Side-chain substitutions in a minibinder against an antitoxin domain protein

The target was an antitoxin Xre/MbcA/ParS-like toxin-binding domain-containing protein from Oscillospiraceae: MKKSEFKAKVYELFDTDIEGMTHEEKVQYIEKLVFDYQRDRDDLREKPNSGKPWKDAELMLILNDASTVANCVKFAKIFGRGYGSIEQIYRWASTPQKSIKGRRETDAFIEQIKRIAKELGRRA

The starting binder was a 64-residue minibinder: MTESEEDLFEATRIYFSQKTGVDLKKYPKEFERLFMIFHKKYPKPSQIGAHLKLLKSLVIKLLN

Modelled complex:
């Protein structure tokens, strides 16, 4: 399919009324779907830094922002990592230390996340 | 620059390249100057939000 043909089909779909939504609500929903699609198709994207250690600076930028689907998509692209890796960073940062048990209790990556979160002024 | 400062510089450059749509590696001296100004003013991790906010506004002006 040509790029112009794809655009025409997308615009045709976007012009469809969504029950219970204003135009502005539909546009916001479309924006959400674009990020949801990228999350749901994260396996199609190259991840050149997958499996590499995280740098403190990278965690600082990630943890300075909110744990949204949009941010997970954006940071995954920025740092060449998987969507799930960014989501997990946010999840560990928000998990109380007392709730982390077993092998995860002494995990160096989790310890790194907690240290950076504390330095940023987030609650452990 | 120390290793941690170099890491933050590189991460911040990639971050703002994504936000502006402009590859800031093409403006290496200009971006480094702006980064170092605000890193010296806001060196603590707890200050990263202020650093990024002010750096963003100047990077946008540089590119316009």
């Amino acid at each position: 399919m040509k790029k112009s043909e794809f655009k025409a089909k997308v615009y045709e779909l976007f012009d469809t009324d969504i029950e219970g939504m204003t135009h502005e609500e539909k546009v916001q929903y479309i924006e959400k779907l674009v990020f949801d699609y990228q999350r749901d198709r994260d396996d199609l994207r190259e991840k050149p830094n997958s499996g590499k250690p995280w740098k403190d600076a990278e965690l600082m930028l990630i943890l300075n922002d909110a744990s949204t689907v949009a941010n997970c998509v954006k940071f995954a692209k920025i740092f060449g990592r998987g969507y799930g890796s960014i989501e997990q960073i946010y999840r560990w940062a928000s998990t109380p230390q007392k709730s982390i048990k077993g092998r995860r209790e002494t995990d160096a990556f989790i310890e790194q996340i907690k240290r950076i979160a504390k330095e940023l002024g987030r609650r452990a | 620059m120390t290793e941690s400062e170099e890491d933050l510089f590189e991460a911040t450059r990639i971050y703002f390249s994504q936000k502006t749509g402009v590859d800031l590696k093409k403006y290496p001296k200009e971006f480094e100057r702006l980064f170092m100004i605000f890193h010296k003013k806001y060196p603590k991790p707890s200050q990263i939000g202020a650093h990024l906010k002010l750096l963003k506004s100047l990077v946008i002006k540089l590119l316009n």

The site was mostly helical, with the target's nonpolar Ala57, Met60, Leu61, Phe75, Ile78 and Phe79 lying among charged residues such as Lys55, Lys74, Lys77 and Glu119. The binder met it with helix 1, helix 3 and the loop leading into helix 3. Binder Asp7 formed a salt bridge with target Lys55, and binder Ser46 made a backbone-to-backbone hydrogen bond with target Glu119. All structures and changes in binding described here came from computation, not from experiment.

The first design carried Gln18→Ile in helix 1, where the glutamine had rested against target Ile78. It came out behind the starting binder in the prediction. Isoleucine kept that contact, but binder Lys19 now lay close to target Lys74, and repulsion between these positive charges may have contributed.

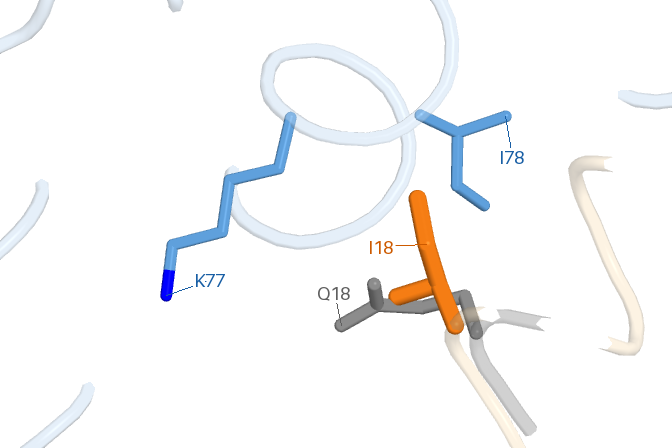
Gln18→Ile near target Lys77 and Ile78, with the old side chain gray, the new one orange and target residues blue. These views use one predicted model apiece and draw its polar contacts as dashes; only those that persist from model to model count as bonds in the text.

Ala11→Leu enlarged a helix 1 residue that sat against target Phe79. The design scored far below the starting binder, and it could not be placed reliably on the target. The space that held a methyl group was probably too tight for leucine.

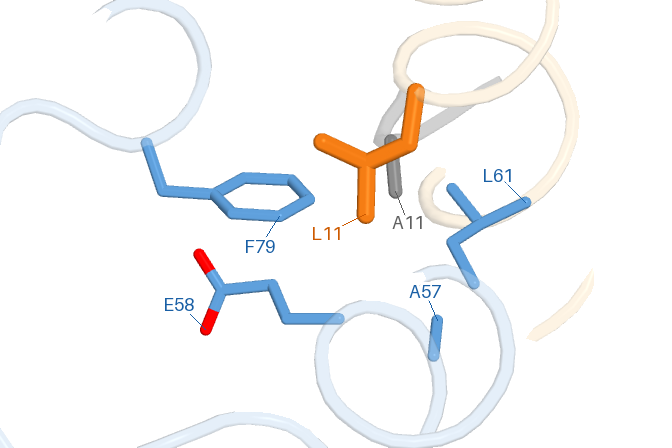
Ala11→Leu with target Ala57, Glu58, Leu61 and Phe79.

Ile14→Lys replaced a helix 1 side chain that leaned on target Ile78. The modelled interaction got much stronger, and this became the best design so far. The lysine only brushed target Asn49, Glu58, Ile78 and Phe79. Its charge might have suited Glu58, but no salt bridge appeared, so removing isoleucine may have mattered more than adding lysine.

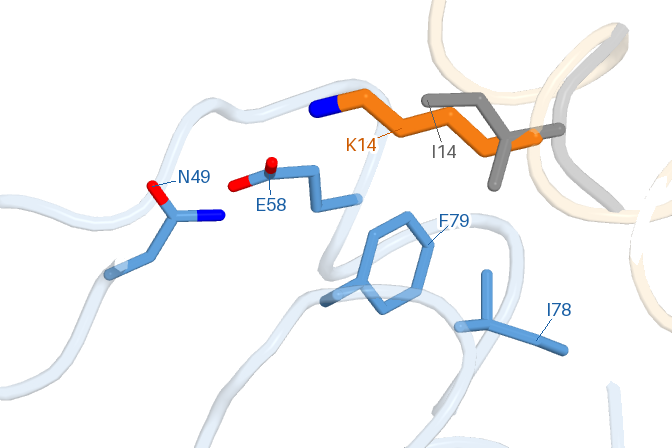
Ile14→Lys with target Asn49, Glu58, Ile78 and Phe79.

Lys14→Thr then exchanged that lightly touching lysine for a short, branched residue. It came out far behind the Lys14 design in the prediction. Threonine settled against target Ile78, as isoleucine had, while binder Ala11 lost target Phe79 and binder Ile48 gained target Leu120. Threonine and isoleucine both branch at the beta carbon, a shape that is less favorable in helices and may have disturbed the seating of helix 1.

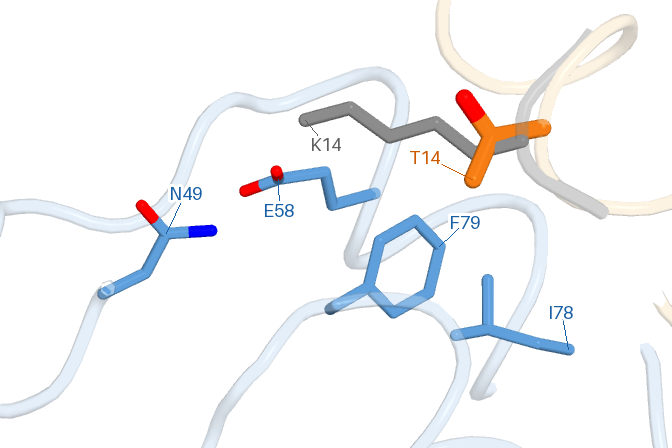
Lys14→Thr beside target Asn49, Glu58, Ile78 and Phe79.

Lys14→Arg kept the positive charge at the same spot, near target Glu58 and Ile78. It was predicted to be very harmful, and no dependable arrangement of the complex emerged. Charge alone was apparently not enough, and arginine's broad guanidinium group may have been hard to accommodate.

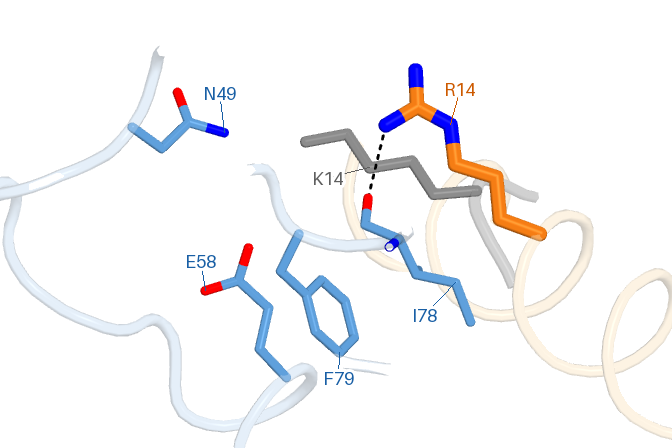
Lys14→Arg near target Asn49, Glu58, Ile78 and Phe79.

Met36→Glu altered a helix 2 residue with no consistent contact with the target. The design scored far below the best design so far, and its position on the target was uncertain. Interface contacts did not explain this, although a charge in place of a nonpolar side chain could have unsettled the binder's own fold.

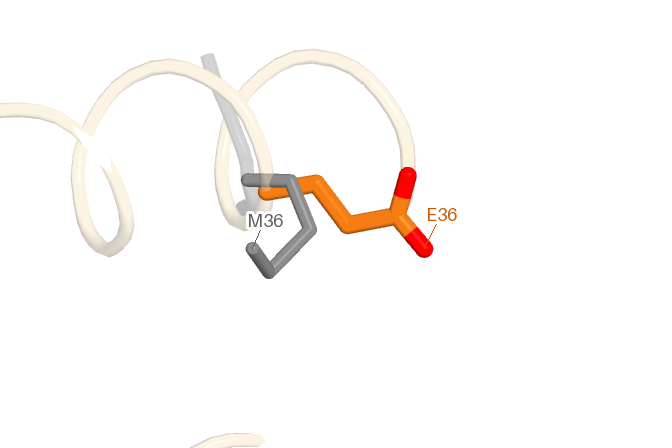
Met36→Glu, with no target residue near enough to be drawn.

Ala11→Ser added a hydroxyl to the alanine, which in the Lys14 design touched target Ala57 as well as Phe79. The modelled interaction got much weaker, with no well-defined binding mode. Serine is nearly as small as alanine, but it is polar and favors helices less. Together with the leucine result, this suggested a need for something both small and nonpolar.

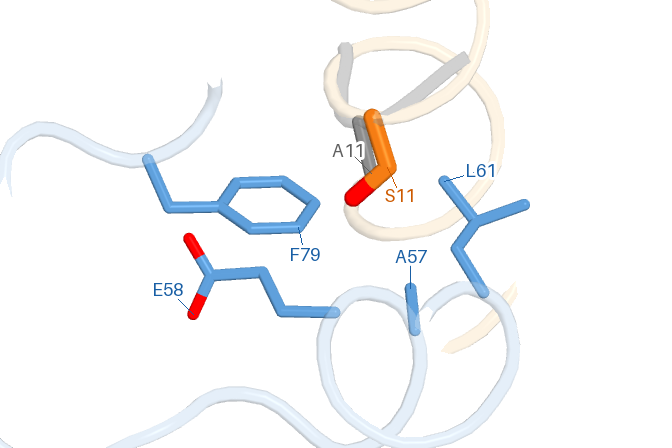
Ala11→Ser laid onto the earlier design's pose, with target Ala57, Glu58, Leu61 and Phe79.

Lys14→Ala trimmed away the side chain that skimmed target Asn49, Glu58, Ile78 and Phe79. It was predicted to be harmless but brought no gain, so Lys14 stayed. Alanine only grazed Ile78. The lysine's charge and length thus seemed dispensable, and the earlier gain more likely came from removing a beta-branched residue.

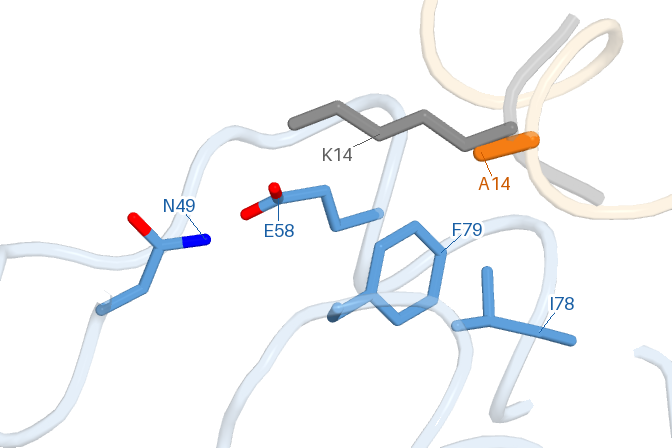
Lys14→Ala with target Asn49, Glu58, Ile78 and Phe79.

Pro45→Arg changed the loop residue that lay against target Met60 and Glu119. In the prediction it came out far behind the best design so far and had no trustworthy placement. Arginine could in principle have paired with the glutamate, but proline's rigid ring probably mattered more, covering Met60 and shaping the loop for the hydrogen bond made by binder Ser46.

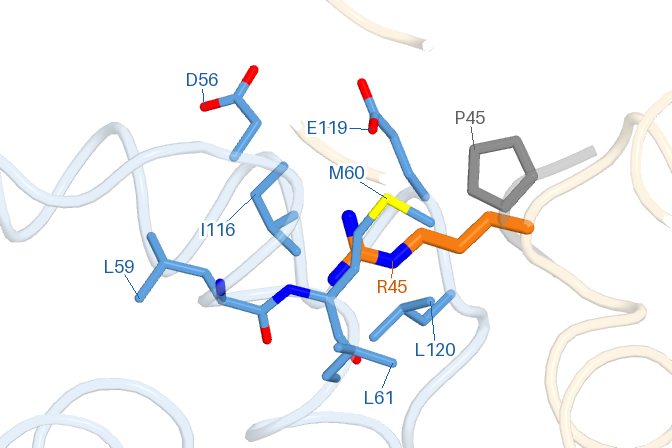
Pro45→Arg laid onto the earlier design's pose, with target residues including Met60, Glu119 and Leu120.

Leu8→His put an imidazole ring where the helix 1 leucine had covered target Ala57. This design scored far below the best design so far, and the model left its contacts unresolved. The more polar histidine was probably a poor partner for the target's methyl group.

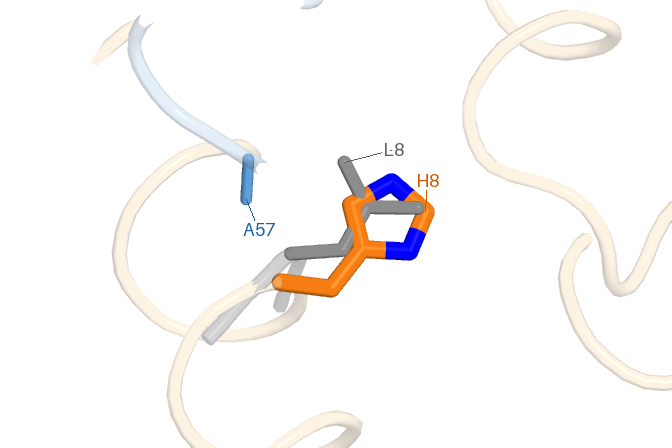
Leu8→His next to target Ala57.

Tyr15→Phe removed the hydroxyl from a helix 1 ring nestled among target Leu61, Phe75 and Ile78. The substitution was predicted to be very harmful and gave no convincing complex. The hydroxyl therefore seemed important, but the contacts did not show why, since no hydrogen bond to the target had been identified for it.

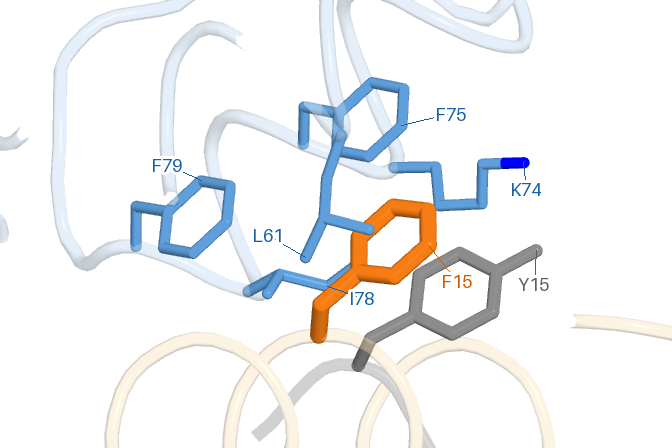
Tyr15→Phe laid onto the earlier design's pose, with target Leu61, Lys74, Phe75, Ile78 and Phe79.

Gln18→Tyr replaced the glutamine, which by then touched target Lys77 and Ile78. The modelled interaction got stronger, and Tyr18 joined Lys14 in the best design so far. Tyrosine kept both neighbors and also reached target Lys74. A long aromatic side chain can lie along the hydrocarbon stems of lysines, which may explain why it helped where the shorter isoleucine had not.

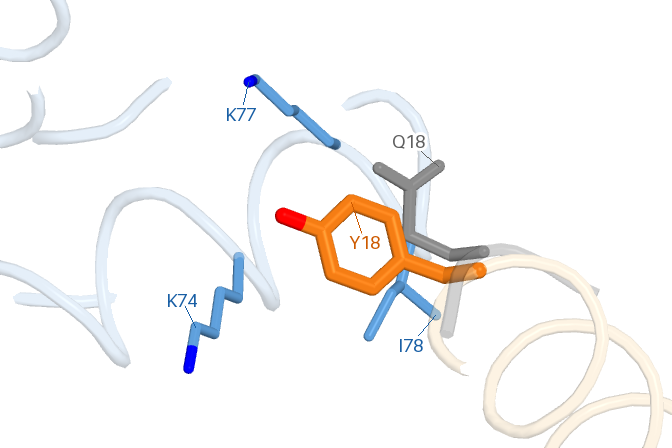
Gln18→Tyr with target Lys74, Lys77 and Ile78.

Phe38→Val shrank a helix 2 residue that had no regular partner on the target. It came out ahead in the prediction and was carried forward with Lys14 and Tyr18. Valine also stayed out of the interface, but binder Thr12 now met target Leu61, and binder Ala11 lost a contact with target Glu58. The effect was presumably indirect, perhaps through repacking within the binder that shifted helix 1.

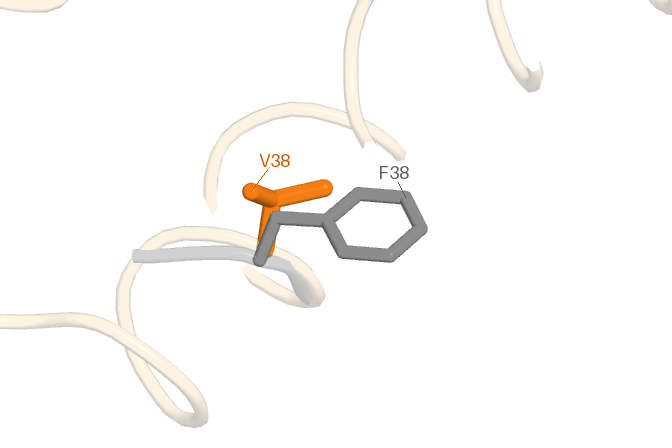
Phe38→Val, with no target residue close enough to be shown.

Leu58→Lys placed a charge on helix 3, at a position with no lasting contact with the target. It scored about level with the best design so far and was not kept. Lysine found no steady partner either, and probably could point its charge into solvent.

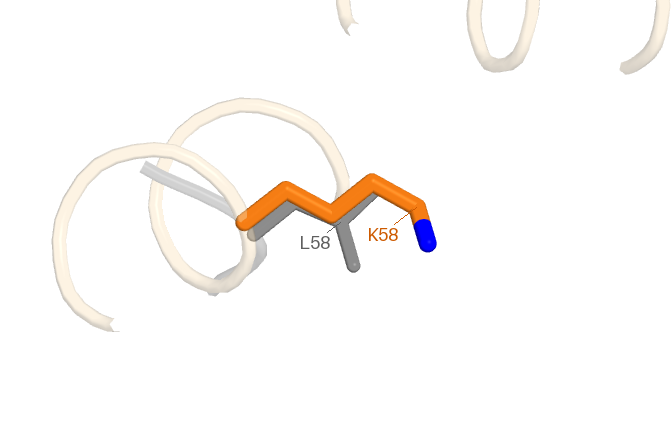
Leu58→Lys, with no target residue within drawing range.

Leu52→Val shortened a helix 3 residue that by this stage only grazed target Leu61 and Asn64. The modelled interaction was essentially unchanged, and Leu52 remained. Valine retained a faint contact with Leu61 alone, suggesting that this position contributed little to the interface.

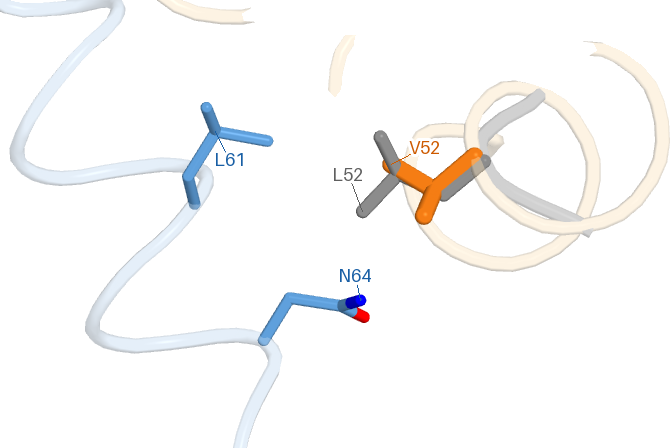
Leu52→Val near target Leu61 and Asn64.

Thr12→Val swapped a hydroxyl for a methyl group on the helix 1 residue resting on target Leu61. The substitution was predicted to be neutral, so Thr12 stayed. Valine held the same contact, and binder Leu8 gained one with target Met60. The two side chains have nearly the same shape, which seemed to count for more here than polarity.

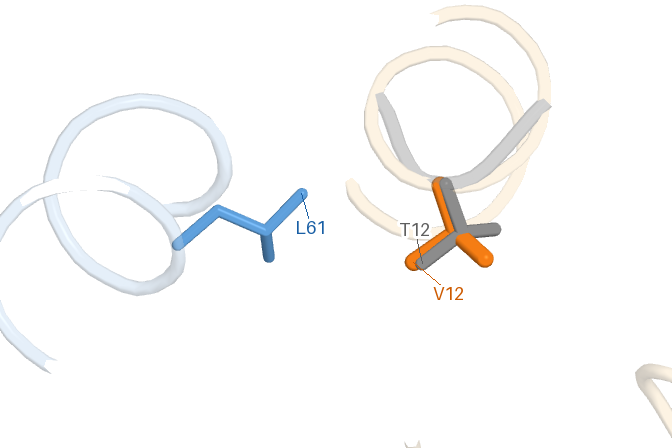
Thr12→Val beside target Leu61.

Val38→Ala further reduced the helix 2 side chain that lay outside the interface. The design scored about the same as the best design so far, and Val38 was retained. Alanine likewise made no stable contact with the target. The benefit at this position therefore seemed to come from losing the bulky phenylalanine and not from anything particular to valine.

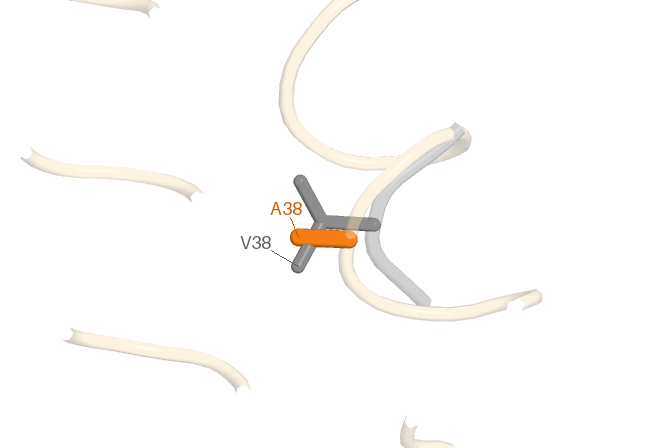
Val38→Ala, with no target residue near enough to appear.

The best design overall carried Ile14→Lys/Gln18→Tyr/Phe38→Val, had a confidently modelled interface, and came out far ahead of the starting binder in the prediction: MTESEEDLFEATRKYFSYKTGVDLKKYPKEFERLFMIVHKKYPKPSQIGAHLKLLKSLVIKLLN

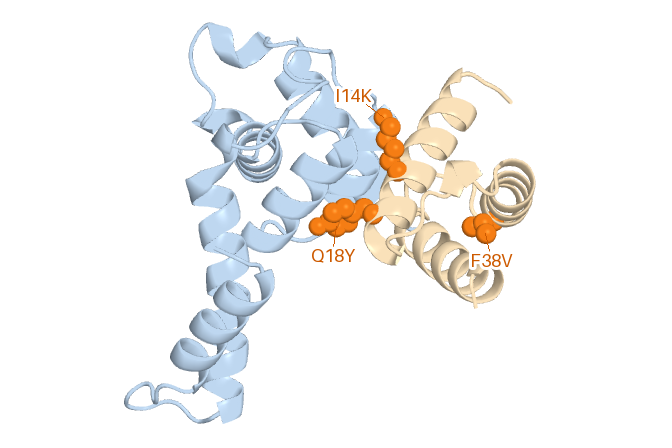
The whole final complex, with the target pale blue, the binder pale orange and binder Lys14, Tyr18 and Val38 as orange spheres.

Against this target, the predictions favored a binder whose helix 1 fitted the nonpolar patch closely. That meant leucine at position 8 on target Ala57, a small nonpolar alanine at 11 against Ala57 and Phe79, and tyrosine, with its hydroxyl, at 15 among Leu61, Phe75 and Ile78. Threonine or valine served at position 12 on target Leu61, and tyrosine at 18 spanned target Lys74, Lys77 and Ile78. Binder Pro45 was favored on target Met60 and Glu119. The binder's Asp7 salt bridge, Ser46 backbone hydrogen bond and Ile48 packing completed the interface, although those positions were never varied.

The predictions also favored lysine or alanine at binder position 14 and valine or alanine over phenylalanine at 38. They argued against beta-branched residues or arginine at 14, added bulk or polarity at 11, histidine at 8, phenylalanine at 15, isoleucine at 18, arginine at 45 and, even away from the interface, glutamate at 36.